A minibinder against pyridoxamine 5'-phosphate oxidase

The target was a protein from Planctomycetota annotated as pyridoxamine 5'-phosphate oxidase, possibly a single domain of it, and the binder was an 87-residue miniprotein. Every structure and effect on binding described here came from computational prediction, and none was measured.

Target sequence: MAKLPEEVKSAIEKQDVIPVATSDQDCMPNVVYIAYLKVMDDETILIADNYLDKTRKNILSNGNISFVVHDDDKGSYQIKGKAQRFTEGEMFEEVKKWVSDKLPKEAAVVMKVEKVYNGAKWIS

Starting binder: GELRLIRRLREELQRHYVKANPHYLRIEVEPSPEDGRRVRMHVVYRDDRGRVRELDIDAATAEEAYREFVRVNAGREWFHYPPIRLD

Folding the sequences together gives this model.
């Protein structure tokens, strides 16, 4: 696994909506906008599953996941890794606490970070 | 001021959501009647099963109201996130 640099963690925490990419078994990509995505530690991203459909199916089939973030001062980053979906346990309990009561909070999606890029440059 | 940002947000929500996305039937944005410095947003939308639902948002600013709107709706397959800036 790769460690998230502090500048990348800061960029993630500042961004209200993050486009998140997954793929099916035939490598067809799916991209959705996610608002509940946060850093849990240097190697771990937590995403709340409120309304996922094709993204949920993709994660259950292969777990490949990626997203981008932008910081006006420091540039753009790509983060790639593997995701697993949980309907119980510590990360699911965190989703229940973190996410608004207005939302269904169906599951926790836990992403383990494998690669981090700044633009085209691999940095972790 | 804040009234101008509320009017701009209202116009952008009509254009990008109500007129462009059949899941959003009506979105109202106004100063809160209880505290005119706050913003009230009322959303009427159709869910995945065709049922009409309502969402109420109360926020300190127009920007915060839109942020909450996005946070509640993001992840839905039919949700779009257009570039709306209220600065």
């Amino acid at each position: 696994m790769a460690k998230l640099p502090e500048e990348v963690k800061s960029a993630i925490e500042k961004q209200d909506v993050i486009p998140v990419a997954t793929s099916d078994q035939d490598c067809m990509p799916n991209v959705v906008y996610i608002a509940y995505l946060k850093v849990m530690d240097d190697e771990t991203i937590l995403i709340a599953d409120n309304y996922l459909d094709k993204t949920r199916k993709n994660i259950l089939s292969n777990g490949n996941i990626s997203f981008v973030v932008h910081d006006d001062d420091k540039g753009s980053y790509q983060i790639k890794g593997k995701a697993q979906r949980f309907t119980e346990g510590e990360m699911f309990e965190e989703v229940k606490k973190w996410v608004s009561d207005k939302l269904p909070k169906e599951a926790a999606v836990v992403m383990k970070v494998e690669k981090v890029y700044n633009g085209a440059k691999w940095i972790s | 001021g804040e009234l101008r940002l509320i009017r701009r947000l209202r116009e952008e929500l009509q254009r990008h959501y109500v007129k462009a996305n059949p899941h959003y039937l009506r979105i109202e944005v106004e100063p809160s009647p209880e505290d005119g410095r706050r913003v009230r947003m009322h959303v009427v939308y159709r869910d995945d099963r065709g049922r009409v639902r309502e969402l109420d948002i109360d926020a300190a600013t127009a920007e915060e109201a839109y942020r909450e709107f996005v946070r509640v709706n993001a992840g839905r397959e039919w949700f779009h996130y257009p570039p709306i800036r209220l600065d």

The site on the target centred on the stretch from Asn30 to Tyr36, much of it strand. Loops supplied Asp16, Val17, Tyr51 to Asp53, Lys102 and Leu103, and a helix added Lys54 and Thr55. The binder faced this surface with its third strand, its second helix and the loop after that helix. Each round mutated the current lead, initially the starting binder, and was judged against it.

Round 1 introduced p.Gly75Leu and p.Arg76Trp into the binder's loop. Gly75 had shared a backbone hydrogen bond with the target's Tyr33, and Arg76 had packed against and hydrogen-bonded to its Tyr51. With these mutations engineered in, the target was predicted to find the binder a far looser partner. No reliable complex emerged. Glycine lets backbones approach closely, so leucine may have obstructed the pairing, although the bulky tryptophan could also have been responsible.

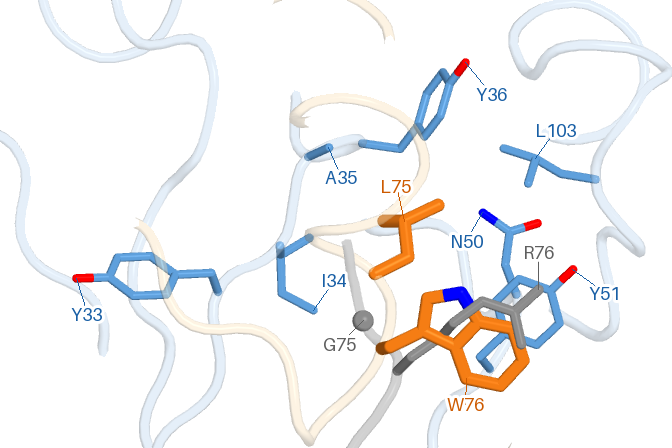
Binder mutations p.Gly75Leu and p.Arg76Trp near the target's Tyr33 and Tyr51, with old side chains in gray, new ones in orange and target residues in blue. The close-ups each come from a single predicted structure, whose polar contacts are dashed; some don't hold up in repeat predictions, and the text doesn't count them.

Round 2 combined p.Glu68Pro, p.Arg71Lys and p.Glu77Arg. In the binder's helix, Glu68 had grazed the target's Lys102 and Arg71 had rested on its Ala35 and Tyr36. Glu77, in the loop, had hydrogen-bonded to the backbone of the target's Asp53 and Lys54 and formed a salt bridge with that lysine. Under this variant, interaction was expected to be strongly disfavoured. The binder had no dependable placement, plausibly because proline disturbed the helix or arginine brought positive charge up to Lys54.

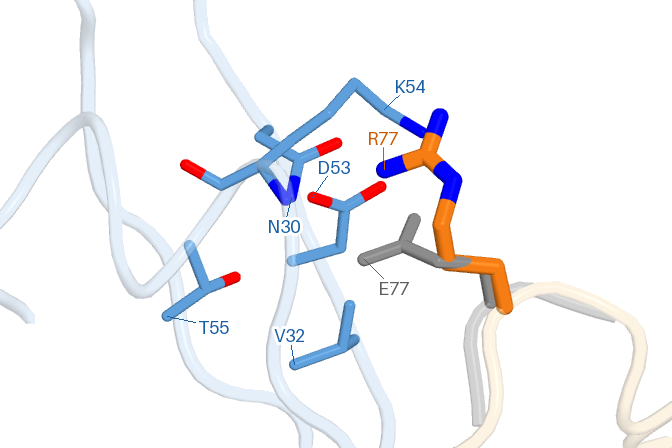
Mutation p.Glu77Arg, laid onto the earlier design's pose, beside the target's Asn30, Asp53 and Lys54.

Round 3 tested p.Arg67Gln and p.Tyr81Gln. The helical Arg67 had formed a salt bridge with the target's Asp16, while Tyr81, in the loop, had lain against its Val17 and Tyr33. The pair was evaluated for its effect on binding, and the computed call was highly unfavourable. The docking became uncertain, perhaps because glutamine supplied neither the charge of one residue nor the aromatic face of the other.

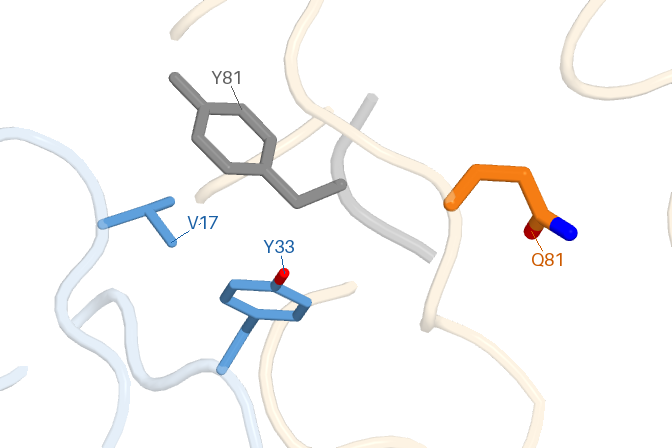
Mutation p.Tyr81Gln, superimposed on the earlier design's pose, with the target's Val17 and Tyr33.

Round 4 brought p.Leu55Arg, p.Arg71Gly and p.Ala74Leu. Leu55, on the third strand, had made no lasting target contact, Arg71 had covered the target's Ala35 and Tyr36, and Ala74 had nestled against its Ile34 and Ala35. So altered, the binder was modelled as a much looser partner, without a credible bound arrangement. Glycine may have removed packing and weakened the helix, and leucine may have overfilled a space suited to a methyl group.

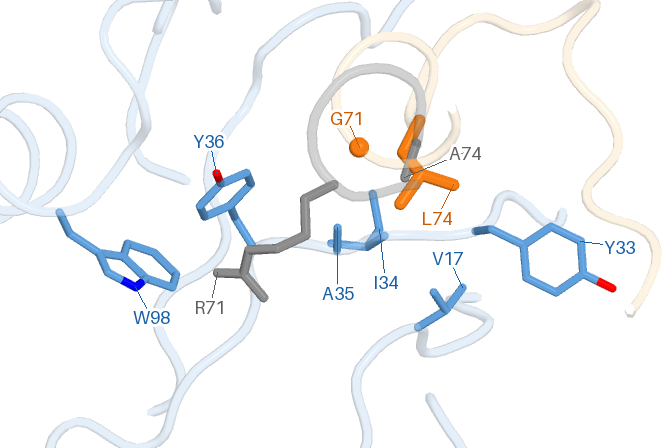
Mutations p.Ala74Leu and p.Arg71Gly near the target's Ile34, Ala35 and Tyr36.

Round 5 made p.Arg71Trp and p.Gly75Trp, replacing the binder residues that met the target's Ala35 and Tyr36 and the backbone of its Tyr33. Interaction under this variant was predicted to be heavily disfavoured. No trustworthy complex was found. As in round 1, crowding at position 75 was a likely cause, though again a second mutation accompanied it.

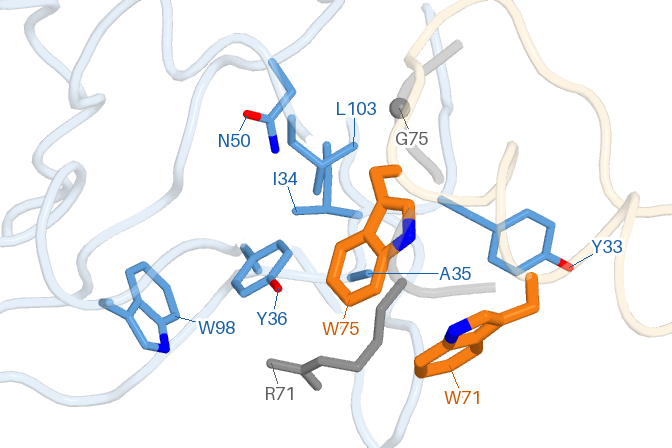
Mutations p.Gly75Trp and p.Arg71Trp with the target's Tyr33 to Tyr36 and Trp98.

Round 6 joined p.Arg71Lys, p.Arg76Met and p.Tyr81Asp. The original residues had touched the target at Ala35 and Tyr36, at Tyr51, and at Val17 and Tyr33, respectively. The predicted call on binding was strongly unfavourable, and the binder's position was unresolved. A small charged aspartate seemed a poor substitute for a ring on a nonpolar patch, and methionine could not reproduce arginine's hydrogen bond.

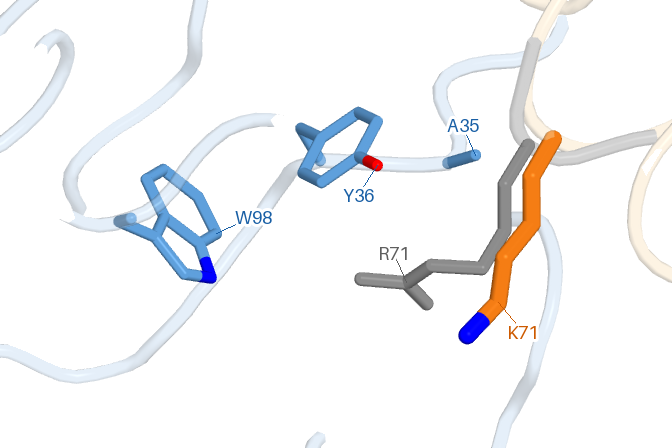
Mutation p.Arg71Lys beside the target's Ala35, Tyr36 and Trp98.

Round 7 paired p.Leu55Val with p.Glu77Asp. Leu55 had lacked a stable contact, whereas Glu77 had engaged the target's Asp53 and Lys54. With this pair engineered in, the target was expected to find a tighter partner, and the variant became the current lead. Asp77 kept the salt bridge and backbone hydrogen bond to Lys54 and added a hydrogen bond to the target's Asn30, although it lay near the like charge of Asp53. The binder's Arg76 lost its hydrogen bond to Tyr51. The shorter acid probably fitted this polar corner better, but Val55, still without a contact, could have helped through the fold.

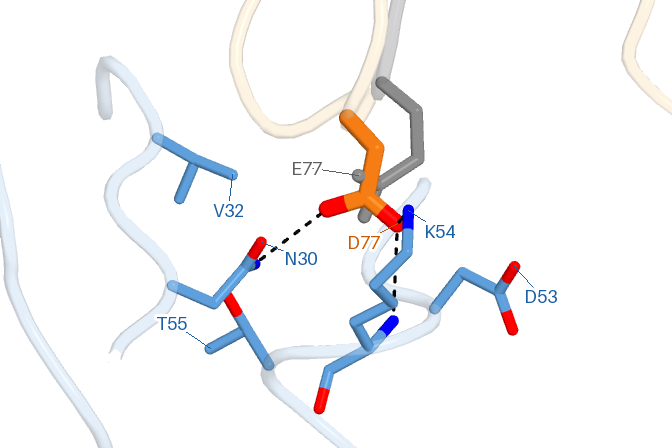
Mutation p.Glu77Asp among the target's Asn30, Asp53 and Lys54.

Round 8 applied p.Glu68Ser and p.Arg76Gln to that lead. Glu68 had only brushed the target's Lys102, and Arg76 had leaned on its Tyr51. Under this variant, modelled interaction was disfavoured. Gln76 still met Tyr51, but Ser68 held no contact and the binder's Val70 left the target's Val17. Serine may have steadied the helix less well, or the tyrosine ring may have preferred a cationic neighbour.

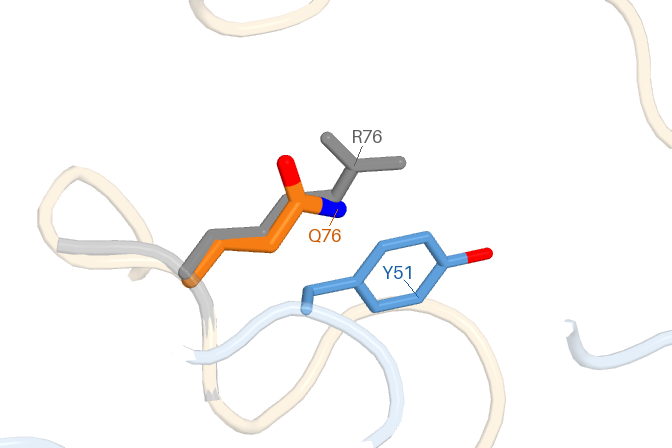
Mutation p.Arg76Gln next to the target's Tyr51.

Round 9 examined p.Ile57Leu and p.His80Leu. Ile57, on the third strand, had made no persistent contact, and His80, in the loop, had skimmed the target's Tyr33. The computed call on binding was favourable, and both mutations entered the current lead. Leu57 now packed against the target's Lys102, while Leu80 remained marginal to Tyr33. Leucine's different branching may have let it reach the hydrocarbon stem of the lysine, though neither mutation was tested alone.

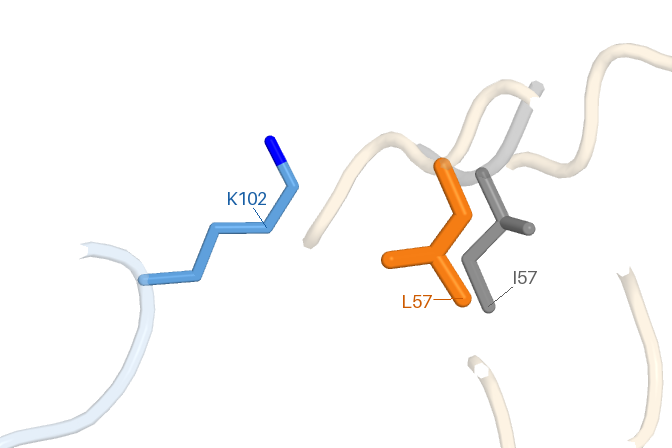
Mutation p.Ile57Leu beside the target's Lys102.

Round 10 comprised p.His16Asn, p.Arg71Lys and p.Pro82Ala. His16, in the first helix, and Pro82, in the loop, had no regular target contacts, while Arg71 had lain over the target's Ala35 and Tyr36. Carrying these mutations, the binder was predicted to be a tighter partner, and it became the current lead. Lys71 preserved the packing, and Asn16 and Ala82 still held no contact. The binder's Asp56 showed the backbone hydrogen bond to Lys102 seen at the start, while its Arg67 lost the salt bridge to Asp16. These contacts did not clearly explain the gain. Lysine's acceptance here suggested that the accompanying mutations had caused the losses in rounds 2 and 6.

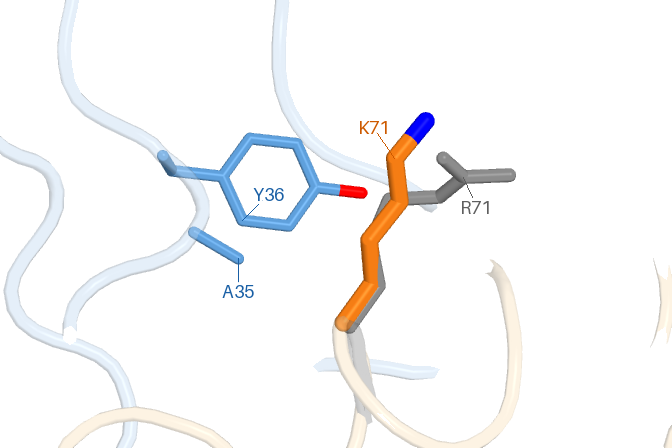
Mutation p.Arg71Lys with the target's Ala35 and Tyr36.

Round 11 lengthened two helix residues with p.Val70Met and p.Val72Met. The valines had packed against the target's Val17 and Leu103, respectively. Interaction under this variant was computed to be disfavoured. Met70 stayed on Val17, but Met72 merely grazed Tyr51 and Leu103. The binder's Arg67 recovered its salt bridge, while its Asp56 and Leu57 both lost hold of Lys102. The longer side chains may have shifted the binder away from that edge of the site.

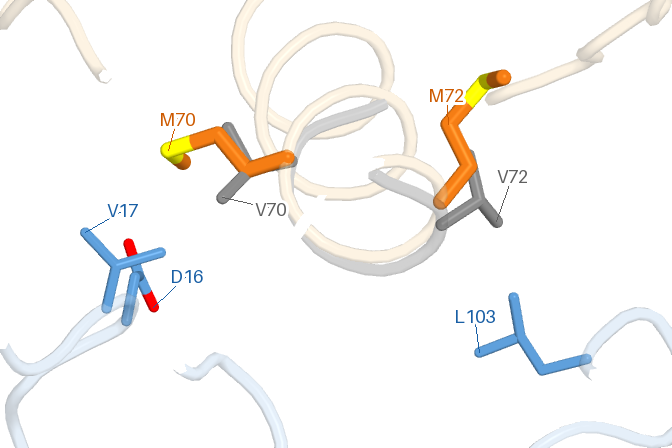
Mutations p.Val70Met and p.Val72Met near the target's Asp16, Val17 and Leu103.

Round 12 grouped p.Asp56Glu, p.Gly75Tyr and p.Asp77Trp. Asp56 and Gly75 had made backbone hydrogen bonds with the target's Lys102 and Tyr33, respectively, and Asp77 had engaged its Asn30 and Lys54. The predicted verdict on binding was highly unfavourable, with no convincing complex. Tyrosine probably crowded the backbone pairing, and tryptophan had no charge to offer Lys54.

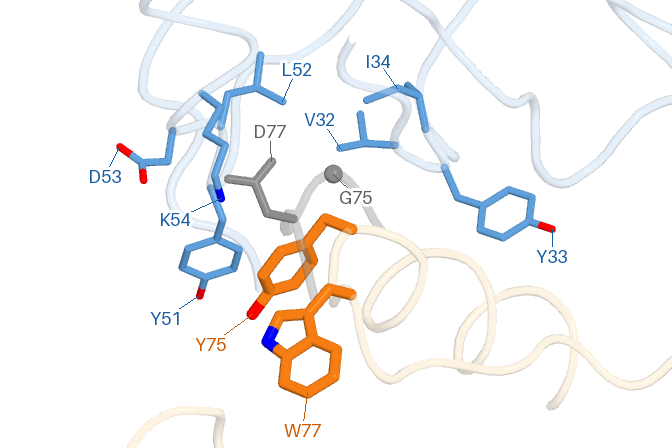
Mutations p.Gly75Tyr and p.Asp77Trp near the target's Tyr33, Asp53 and Lys54.

Round 13 introduced p.Leu57Asp and p.Phe79Arg. Leu57 had rested on the target's Lys102, and Phe79, in the loop, had lightly touched its Tyr33. The target was expected to find this binder a far looser partner, and no secure docking was obtained. Although aspartate might have paired with the lysine, exchanging two hydrophobic residues for charged ones may have cost packing at the interface or within the binder.

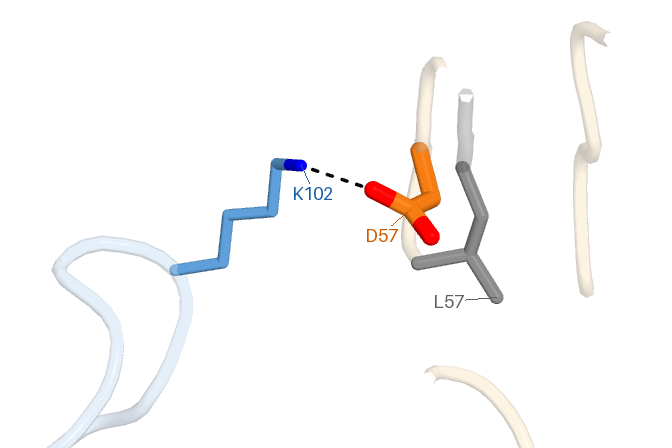
Mutation p.Leu57Asp beside the target's Lys102.

Round 14 tested p.Asp77Tyr and p.Tyr81Ile. Asp77 had bonded to the target's Asn30 and Lys54, and Tyr81 had covered its Val17 and Tyr33. Under this variant, predicted interaction was strongly disfavoured, and the bound arrangement was indeterminate. The salt bridge was no longer possible, and isoleucine, though hydrophobic, may have lacked the reach of a ring.

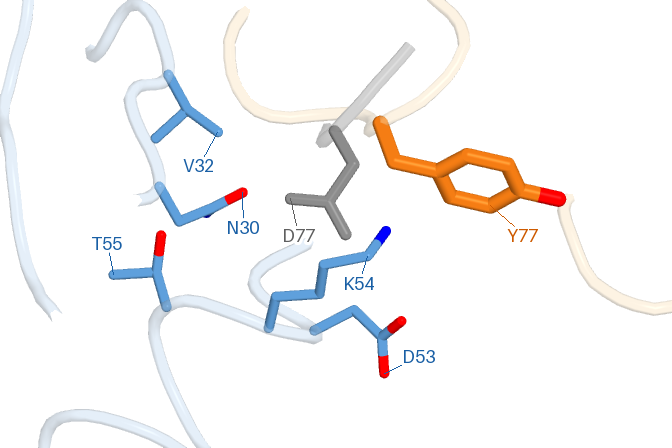
Mutation p.Asp77Tyr among the target's Asn30, Asp53 and Lys54.

Round 15 combined p.Arg67Asn and p.Arg76Met, at residues that had packed against the target's Asp16 and Tyr51, respectively. The computed call on binding was highly unfavourable. Met76 remained on Tyr51, but Asn67 made no lasting contact, and the binder's Leu57 parted from Lys102. Asparagine was probably too short to reach Asp16, and losing both positive charges may have mattered even without a salt bridge.

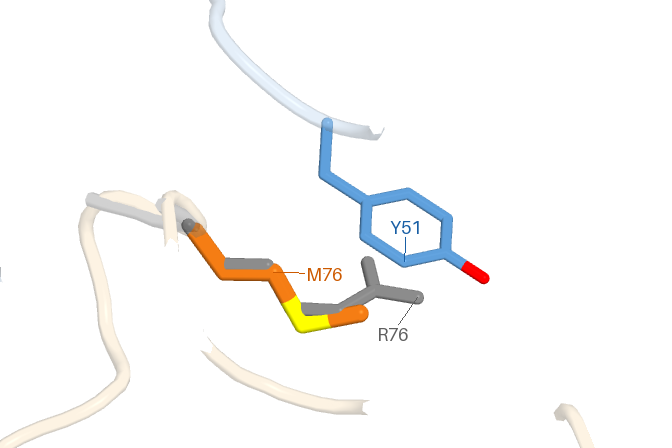
Mutation p.Arg76Met next to the target's Tyr51.

Round 16 made p.Ala74Gly, p.Asp77Glu and p.Asp87Asn. Ala74 had fitted against the target's Ile34 and Ala35, Asp77 had held its Asn30 and Lys54, and the terminal Asp87 had no stable contact. With these engineered in, the binder was modelled as a looser partner. Gly74 only brushed the target's Tyr33, Ala35 and Tyr51. Glu77 retained the Asn30 hydrogen bond and the salt bridge but not the bond to the Lys54 backbone. Asn87 stayed uninvolved, and the binder's Phe79 settled onto Tyr33. Loss of the methyl group or of the backbone bond could have accounted for the decline.

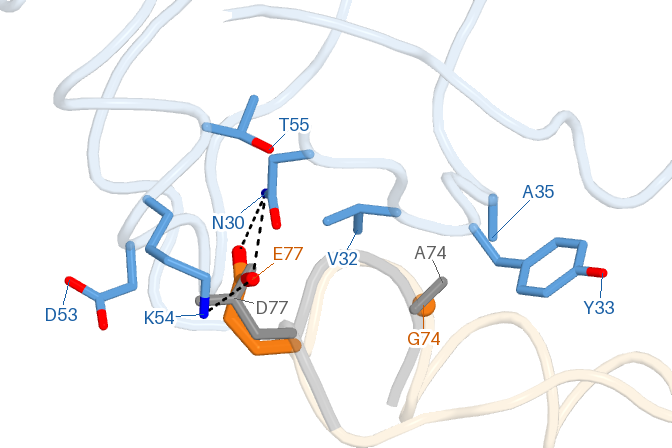
Mutations p.Asp77Glu and p.Ala74Gly near the target's Asn30, Tyr33, Ala35 and Lys54.

The best design overall was the lead from round 10, carrying p.His16Asn, p.Leu55Val, p.Ile57Leu, p.Arg71Lys, p.Glu77Asp, p.His80Leu and p.Pro82Ala. It was predicted to be a far better partner than the starting binder, with a confidently modelled interface, although its Asp48 and Asp77 both lay near the like charge of the target's Asp53.

Final binder: GELRLIRRLREELQRNYVKANPHYLRIEVEPSPEDGRRVRMHVVYRDDRGRVREVDLDAATAEEAYREFVKVNAGRDWFLYAPIRLD

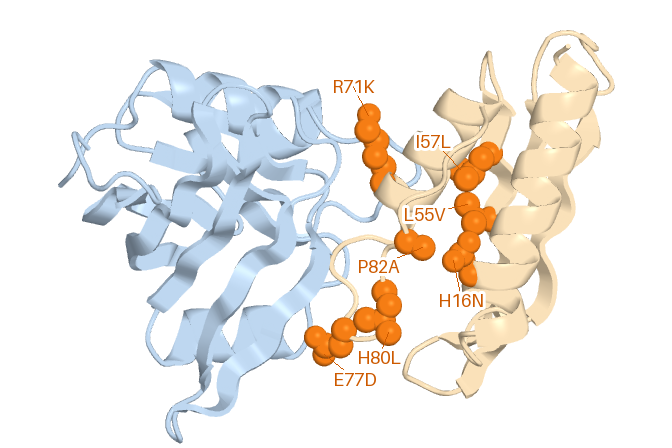
The whole final complex, with the target in pale blue, the binder in pale orange and side chains that differ from the start as orange spheres.

Because mutations were always made in groups, the preferences of this target remained inferences. In the binder's loop, the predictions favoured a small alanine at 74 against the target's Ile34 and Ala35, glycine at 75 for backbone pairing with Tyr33, and arginine at 76 on Tyr51. They also favoured a short acid at 77 by Asn30 and Lys54, and an aromatic tyrosine at 81 over Val17 and Tyr33. In the binder's helix, they favoured arginine at 67 by the target's Asp16, compact valines at 70 and 72 against Val17 and Leu103, and a long basic residue at 71 across Ala35 and Tyr36. On its strand, the backbone of Asp56 and a hydrophobic leucine at 57 held the target's Lys102. The predictions weighed against bulk at 74 or 75, an aromatic or positive residue at 77, loss of the ring at 81 or of the arginines at 67 and 76, charge at 57 and 79, and proline or glycine within the helix.